Interviewer: The target is a transglycosylase SLT domain-containing protein from Candidatus Vogelbacteria, possibly just one domain of it.

Target sequence: MLLANATAPLVTSNQPVIEKTLEQIIIDEANLAGVDGRLAVKVAFCESTLRQFDKETGEPLRGVHNPQDVGLFQINERFHLEASQKLGYDIYSLEGNIDYAVYLMKKDGLRHWKFSQPCWSQEGETIAKK

Starting nanobody, numbered sequentially: QVQLQESGGGLVQAGGSLRLSCAASGRTFSTYAMGWFRQAPGKEREFVAAVSRSGGLRYNADSVKGRFTISRDNAKNTVSLQMNSLKPEDTAVYYCAAREFLSRKAETYDYWGQGTQVTVSS

Modelled complex:
Amino acid sequence: MLLANATAPLVTSNQPVIEKTLEQIIIDEANLAGVDGRLAVKVAFCESTLRQFDKETGEPLRGVHNPQDVGLFQINERFHLEASQKLGYDIYSLEGNIDYAVYLMKKDGLRHWKFSQPCWSQEGETIAKK
Amino acid sequence: QVQLQESGGGLVQAGGSLRLSCAASGRTFSTYAMGWFRQAPGKEREFVAAVSRSGGLRYNADSVKGRFTISRDNAKNTVSLQMNSLKPEDTAVYYCAAREFLSRKAETYDYWGQGTQVTVSS
């Protein structure tokens, strides 16, 4: 049993980790790769409202208008699945969706998300389409 | 061009703990995701754990879930693997590896350390 003090939690193997929010995760991963992290978060919000998985089914989120769009950044599997697999990304996982999106932004800018540009290019407006 | 050096391996009794460390030489450590893999004699190299560039995303293989913890310190250019509740089945050479983006697939990693032996006796 670990020592617990009245003023603060004290743990060893169970020490509370200050978990980063998904927003902060996206920001940090993008910035470290040389991609604008705040813009990357806006794109993810516009594309999926920051959701990798469907709440009801637990499966990777699919686009309402295009079911081939997958996850947090709505990466289109028809265009990207083979390339992402060759490069070692799993676009169906949270980590892989983030990392492949950041890779594309670094390589190509935001052109892969041009359809949602009215959402992510406007200050103060963050309503995303599904 | 990053060079990786593992340390901290050794002989430990079952149920014991061991902490592996991987030191990276290079100015760009924070641009790499880091992984730990292991290889027992006669077996293929298997994924153990990985951590993203920022430390914000972490994987563990199912076989070590709850027992091993990967962490990184970008200021010190190190990644660590805390191994608790060790079992004889954990006996293997442990390798540190790096690539730009997180992966569980050994073949996608660009840079590898020389390995450190972990032996768990019953």
């Amino acid at each position: 049993m670990l020592l617990a003090n009245a003023t603060a939690p004290l743990v060893t193997s169970n020490q509370p980790v200050i978990e980063k929010t998904l927003e902060q995760i996206i920001i940090d991963e993008a910035n470290l790769a040389g991609v604008d992290g705040r813009l990357a978060v806006k794109v993810a919000f516009c594309e999926s409202t920051l959701r990798q998985f469907d709440k009801e089914t637990g499966e990777p989120l699919r686009g309402v208008h295009n079911p081939q769009d997958v996850g947090l950044f709505q990466i289109n599997e028809r265009f990207h699945l083979e390339a992402s697999q060759k490069l070692g990304y799993d676009i169906y996982s949270l980590e892989g969706n983030i990392d492949y999106a950041v890779y594309l932004m670094k390589k190509d800018g935001l052109r892969h998300w041009k359809f949602s540009q009215p959402c992510w290019s406007q200050e103060g407006e963050t309503i995303a389409k599904k | 061009q990053v060079q990786l050096q593992e340390s901290g391996g050794g002989l430990v009794q079952a149920g014991g703990s061991l902490r592996l460390s991987c030191a990276a030489s290079g100015r760009t450590f924070s641009t790499y995701a880091m992984g730990w893999f292991r290889q027992a004699p006669g077996k293929e190299r298997e994924f153990v754990a990985a951590v993203s560039r920022s430390g914000g995303l972490r994987y563990n293989a199912d076989s070590v879930k709850g027992r091993f913890t990967i962490s990184r310190d970008n200021a010190k250019n190190t990644v660590s693997l805390q191994m608790n509740s060790l079992k004889p089945e954990d006996t293997a050479v442990y390798y540190c590896a790096a690539r730009e983006f997180l992966s569980r697939k050994a073949e996608t990693y660009d840079y590898w350390g020389q390995g450190t032996q972990v032996t768990v006796s019953s």

Designer: The structures and outcomes we discuss are computed by a model: plausible, but never checked by measurement.

Interviewer: The first step is R53K, in the binder's CDR2. What happens?

Designer: It is predicted to be neutral, so the starting design remains the reference. Arginine forms salt bridges with target E29 and D99. Lysine loses both, but still hydrogen-bonds to E29 and lies against L32, now A33 too. Those bridges seem dispensable here.

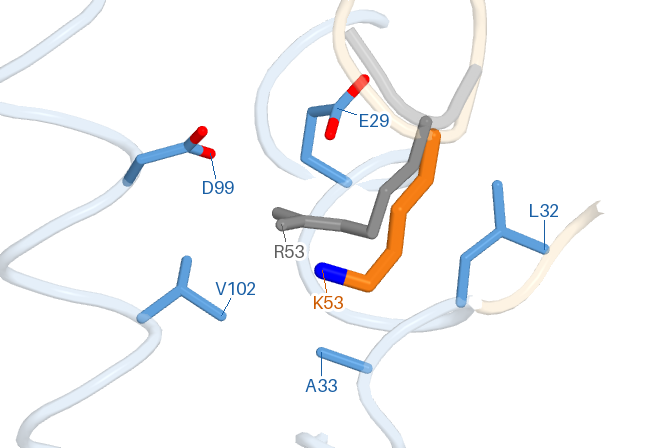
R53K near target E29, L32 and D99, with the old side chain gray, the new one orange and target residues blue. The close-ups each come from a single predicted structure, whose polar contacts are dashed; the discussion ignores those that don't recur across predictions.

Interviewer: And R99S+L102Y, in CDR3?

Designer: That pair comes out behind in the prediction. Serine gives up arginine's hydrogen bond to the target's L87 backbone. Tyrosine rests on target E95 and D99, but lacks leucine's backbone hydrogen bond to D99, and the binder shifts. Either mutation could be responsible.

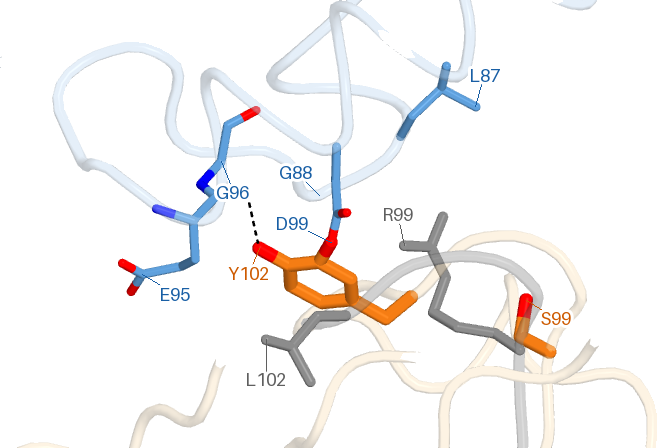
R99S+L102Y with target L87, E95 and D99.

Interviewer: What about S30Y+T31R+S54K?

Designer: Computed binding drops sharply, and the model cannot place the binder reliably. The CDR1 residues only grazed target L32, whereas binder S54 hydrogen-bonded to E29 and sat against D28. Larger side chains may crowd this helix.

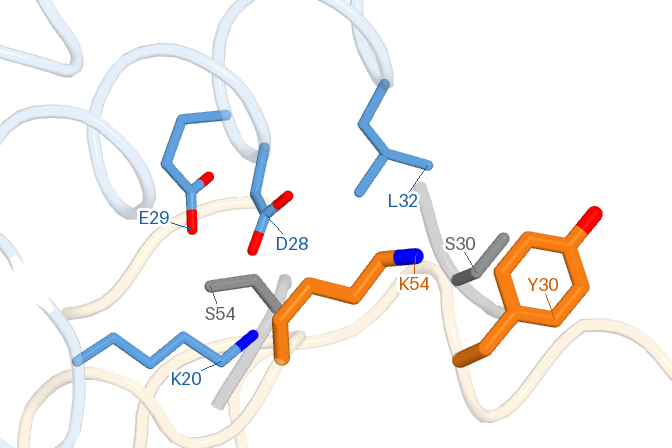
S30Y and S54K with target D28, E29 and L32.

Interviewer: How does R99Q fare?

Designer: It is predicted to be beneficial and becomes the reference. Glutamine makes no lasting contact, so the bond to target L87 goes. The binder shifts, with R53 reaching target A33 and F101 reaching G88, while E100 loses its salt bridge to K106. The contacts don't explain the gain.

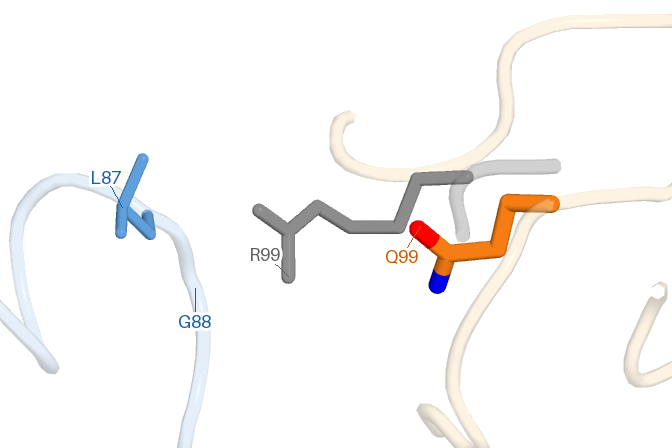
R99Q beside target L87 and G88.

Interviewer: Next is G56Y+L57F, in CDR2.

Designer: Computed binding goes up, and both are carried forward. Glycine offered only a backbone hydrogen bond to target E19. Tyrosine lies against K20, I25 and D28, hydrogen-bonding to K20 and D28. Phenylalanine keeps leucine's contacts with target I25 and E95, leaves P16, and adds L94 and I98 as the binder moves. The rings probably bury more nonpolar surface, though this step cannot divide the credit.

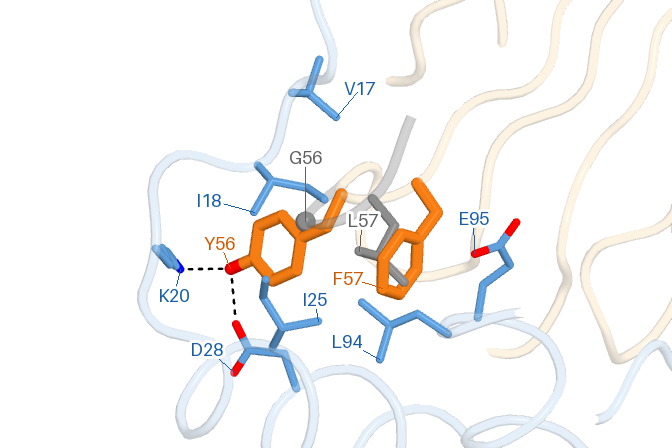
G56Y+L57F with target K20, I25, D28, L94 and E95.

Interviewer: What does R58T+Q99R+E100Q do?

Designer: It comes out ahead in the prediction, giving a new reference. Threonine brushes target T12 and N14, where arginine had no stable contact. The restored R99 hydrogen-bonds to the target's L87 backbone and Y89. Q100 trades the K106 salt bridge, regained in the previous step, for hydrogen bonds to K106 and the A33 backbone. In the shifted pose, binder F101 gains target A33, V102 and Y103. The benefit belongs to the set.

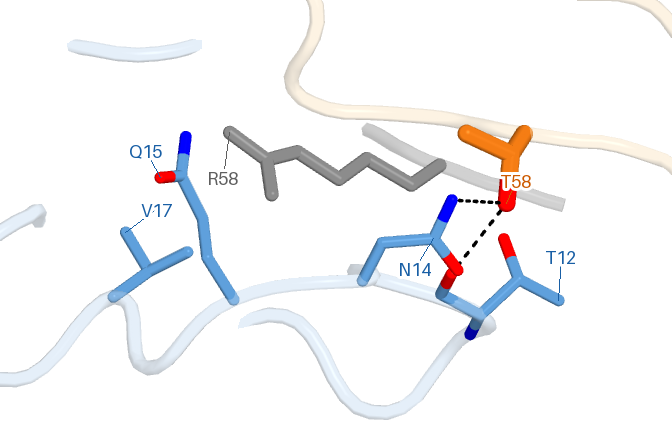
R58T near target T12 and N14.

Interviewer: And F57M?

Designer: The binder is much less likely to bind, by the model. Methionine retains target I25, E29, E95 and I98 but misses L94. Binder Y59 also loses its hydrogen bond to target E95, and R99 its bond to Y89. A flexible chain seems a poor substitute for the broad, rigid ring.

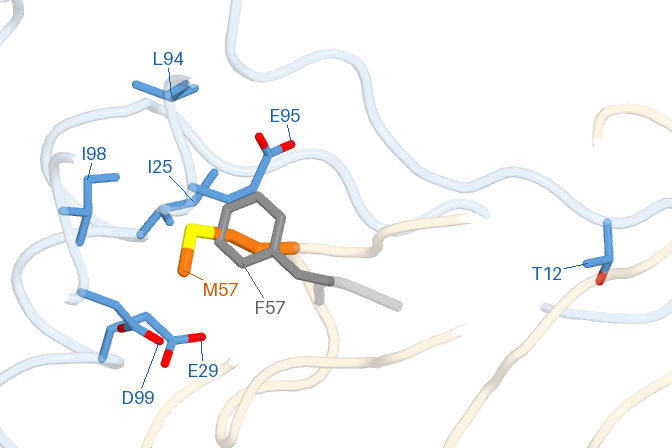
F57M among target I25, L94, E95 and I98.

Interviewer: Then S54G+F57L+L102R?

Designer: Predicted to be strongly deleterious, with no trustworthy pose. The mutations remove the serine hydroxyl that bonded to target E29, the ring on L94, and the leucine against E95. Their effects cannot be separated.

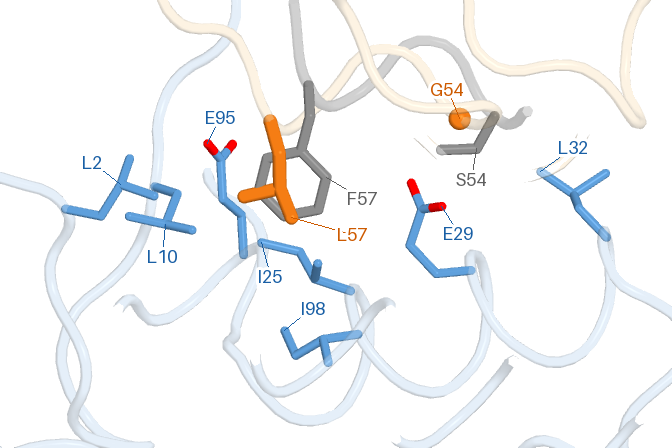
S54G and F57L with target I25, E29, E95 and I98.

Interviewer: How about R53N+F57Y?

Designer: It falls far behind in the prediction, again without a dependable pose. Asparagine is shorter than arginine and lacks the charge for target E29 and D99, while tyrosine may push a hydroxyl into the nonpolar patch around L94. Either could be the cause.

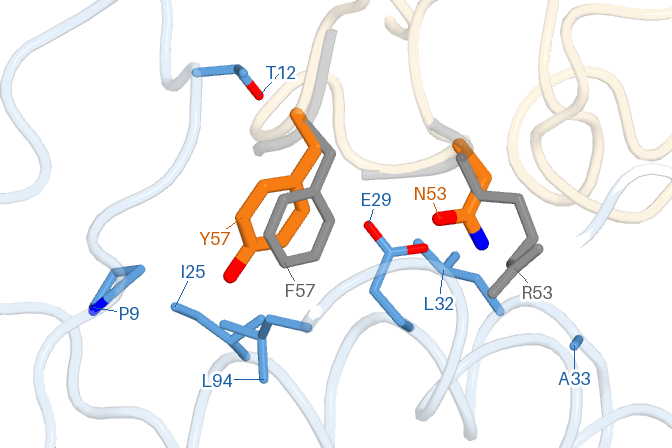
R53N+F57Y laid onto the earlier design's pose, with target I25, E29, L32 and L94.

Interviewer: What happens with Q100N?

Designer: Computed binding goes down steeply. Glutamine hydrogen-bonded to both the target's A33 backbone and K106, but asparagine holds neither, and binder R99 loses its bond to Y89. The same amide, one carbon shorter, apparently cannot reach.

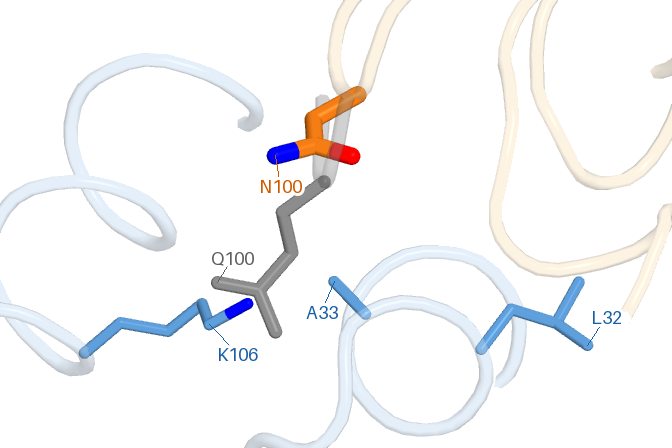
Q100N with target A33 and K106.

Interviewer: And S103D, in CDR3?

Designer: The model makes it far less likely to bind. Serine sat against target G88, whereas aspartate only skims L87 and G88. The binder moves, and its R99 loses both hydrogen bonds. A negative charge may be unwelcome beside the loop's backbone carbonyls.

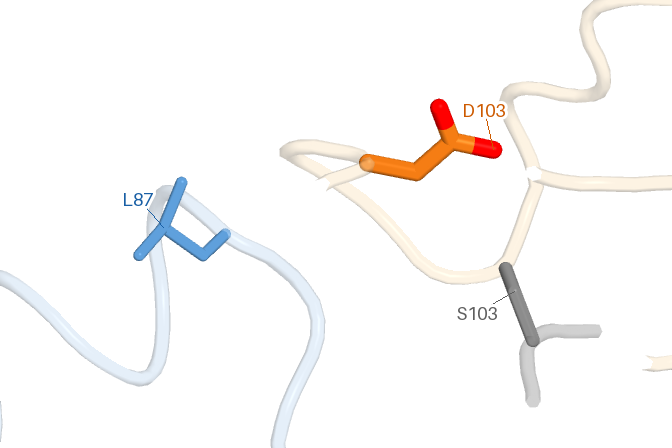
S103D beside target L87, with the old binder laid onto the new pose.

Interviewer: What about F57L alone?

Designer: It is predicted to be highly deleterious. Like methionine, leucine keeps the other contacts but loses target L94. Binder Y59 releases E95 and R99 loses both hydrogen bonds, although new ones form elsewhere. Hydrophobicity alone appears insufficient.

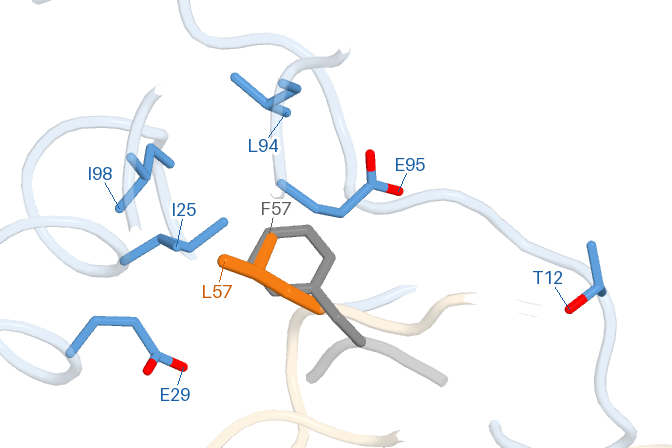
F57L with target I25, L94, E95 and I98.

Interviewer: And Y56G?

Designer: That comes out far behind in the prediction. Tyrosine's contacts with target K20, I25 and D28 vanish, glycine merely grazes E29, and the binder shifts. So each CDR2 ring matters individually in this reference.

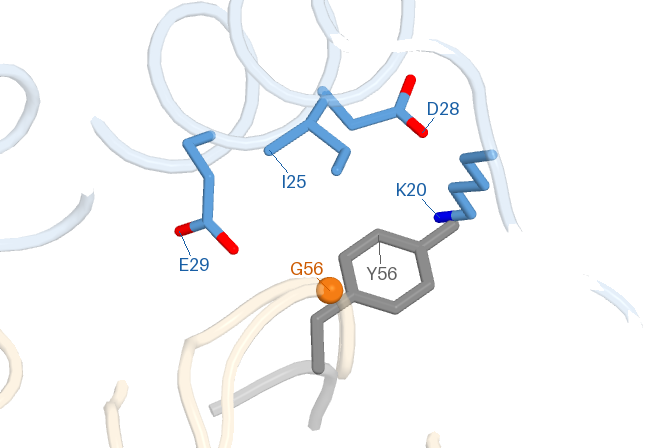
Y56G with target K20, I25, D28 and E29.

Interviewer: What does Y56G+F57L+T108E give?

Designer: A large fall in computed binding. The contacts with target K20, D28 and L94 disappear, while glutamate, in CDR3, touches L87 as threonine did. Losing the rings could account for it, so T108E itself remains unjudged.

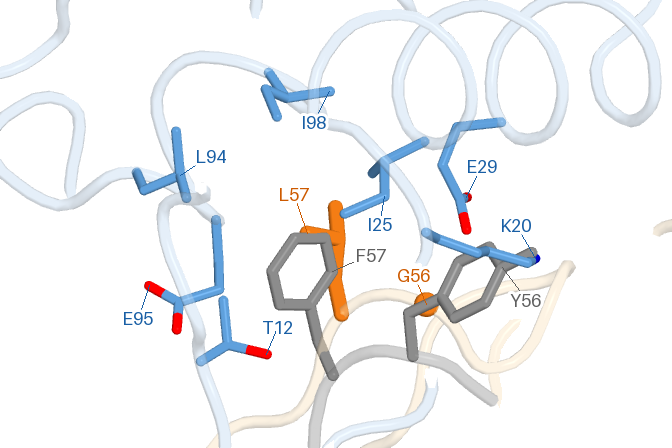
Y56G and F57L with target K20, I25, L94 and I98.

Interviewer: And S52H+S54H+F57M?

Designer: It is much less likely to bind, by the model, which finds no convincing pose. Both serines hydrogen-bonded to target E29, and histidines may be too bulky there. But F57M was already costly in the prediction, so their share is unclear.

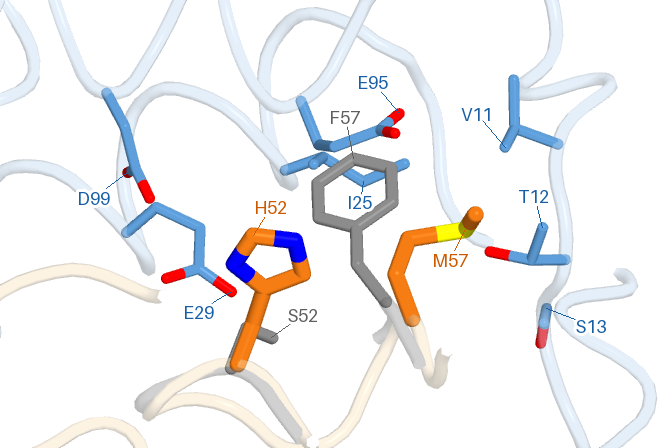
S52H and F57M laid onto the earlier design's pose, with target I25, E29 and E95.

Interviewer: Which design is best overall?

Designer: The reference from step six, which differs from the start by G56Y+L57F+R58T+E100Q. It comes out far ahead of the start in the prediction, with a confidently modelled interface.

Final sequence: QVQLQESGGGLVQAGGSLRLSCAASGRTFSTYAMGWFRQAPGKEREFVAAVSRSGYFTYNADSVKGRFTISRDNAKNTVSLQMNSLKPEDTAVYYCAARQFLSRKAETYDYWGQGTQVTVSS

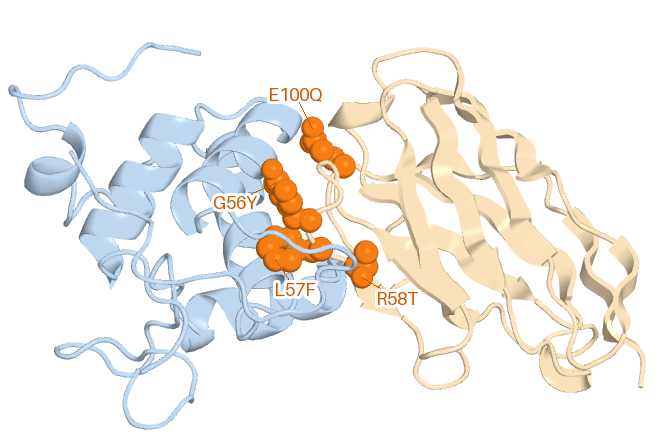
The whole final complex, target pale blue and binder pale orange, with side chains that differ from the start as orange spheres.

Interviewer: What does this target want from a binder?

Designer: In CDR2, the predictions favor tyrosine at 56, against target K20, I25 and D28, and phenylalanine at 57, reaching L94 and I98. Binder S52, R53 and S54 surround target E29, and Y59 holds E95, though lysine at 53 was tolerated in the starting design.

In CDR3, they favor glutamine at 100, long enough to span target A33 and K106, and serine at 103, beside G88. Binder F101 covers target Y89, V102 and Y103, with L102 against E95, though neither was changed alone. The best position-99 residue may depend on its neighbors.

The predictions argue against glycine at 56, leucine or methionine at 57, asparagine at 100 and aspartate at 103. Replacing the serines around target E29 also looks risky, but that evidence comes only from combined mutations.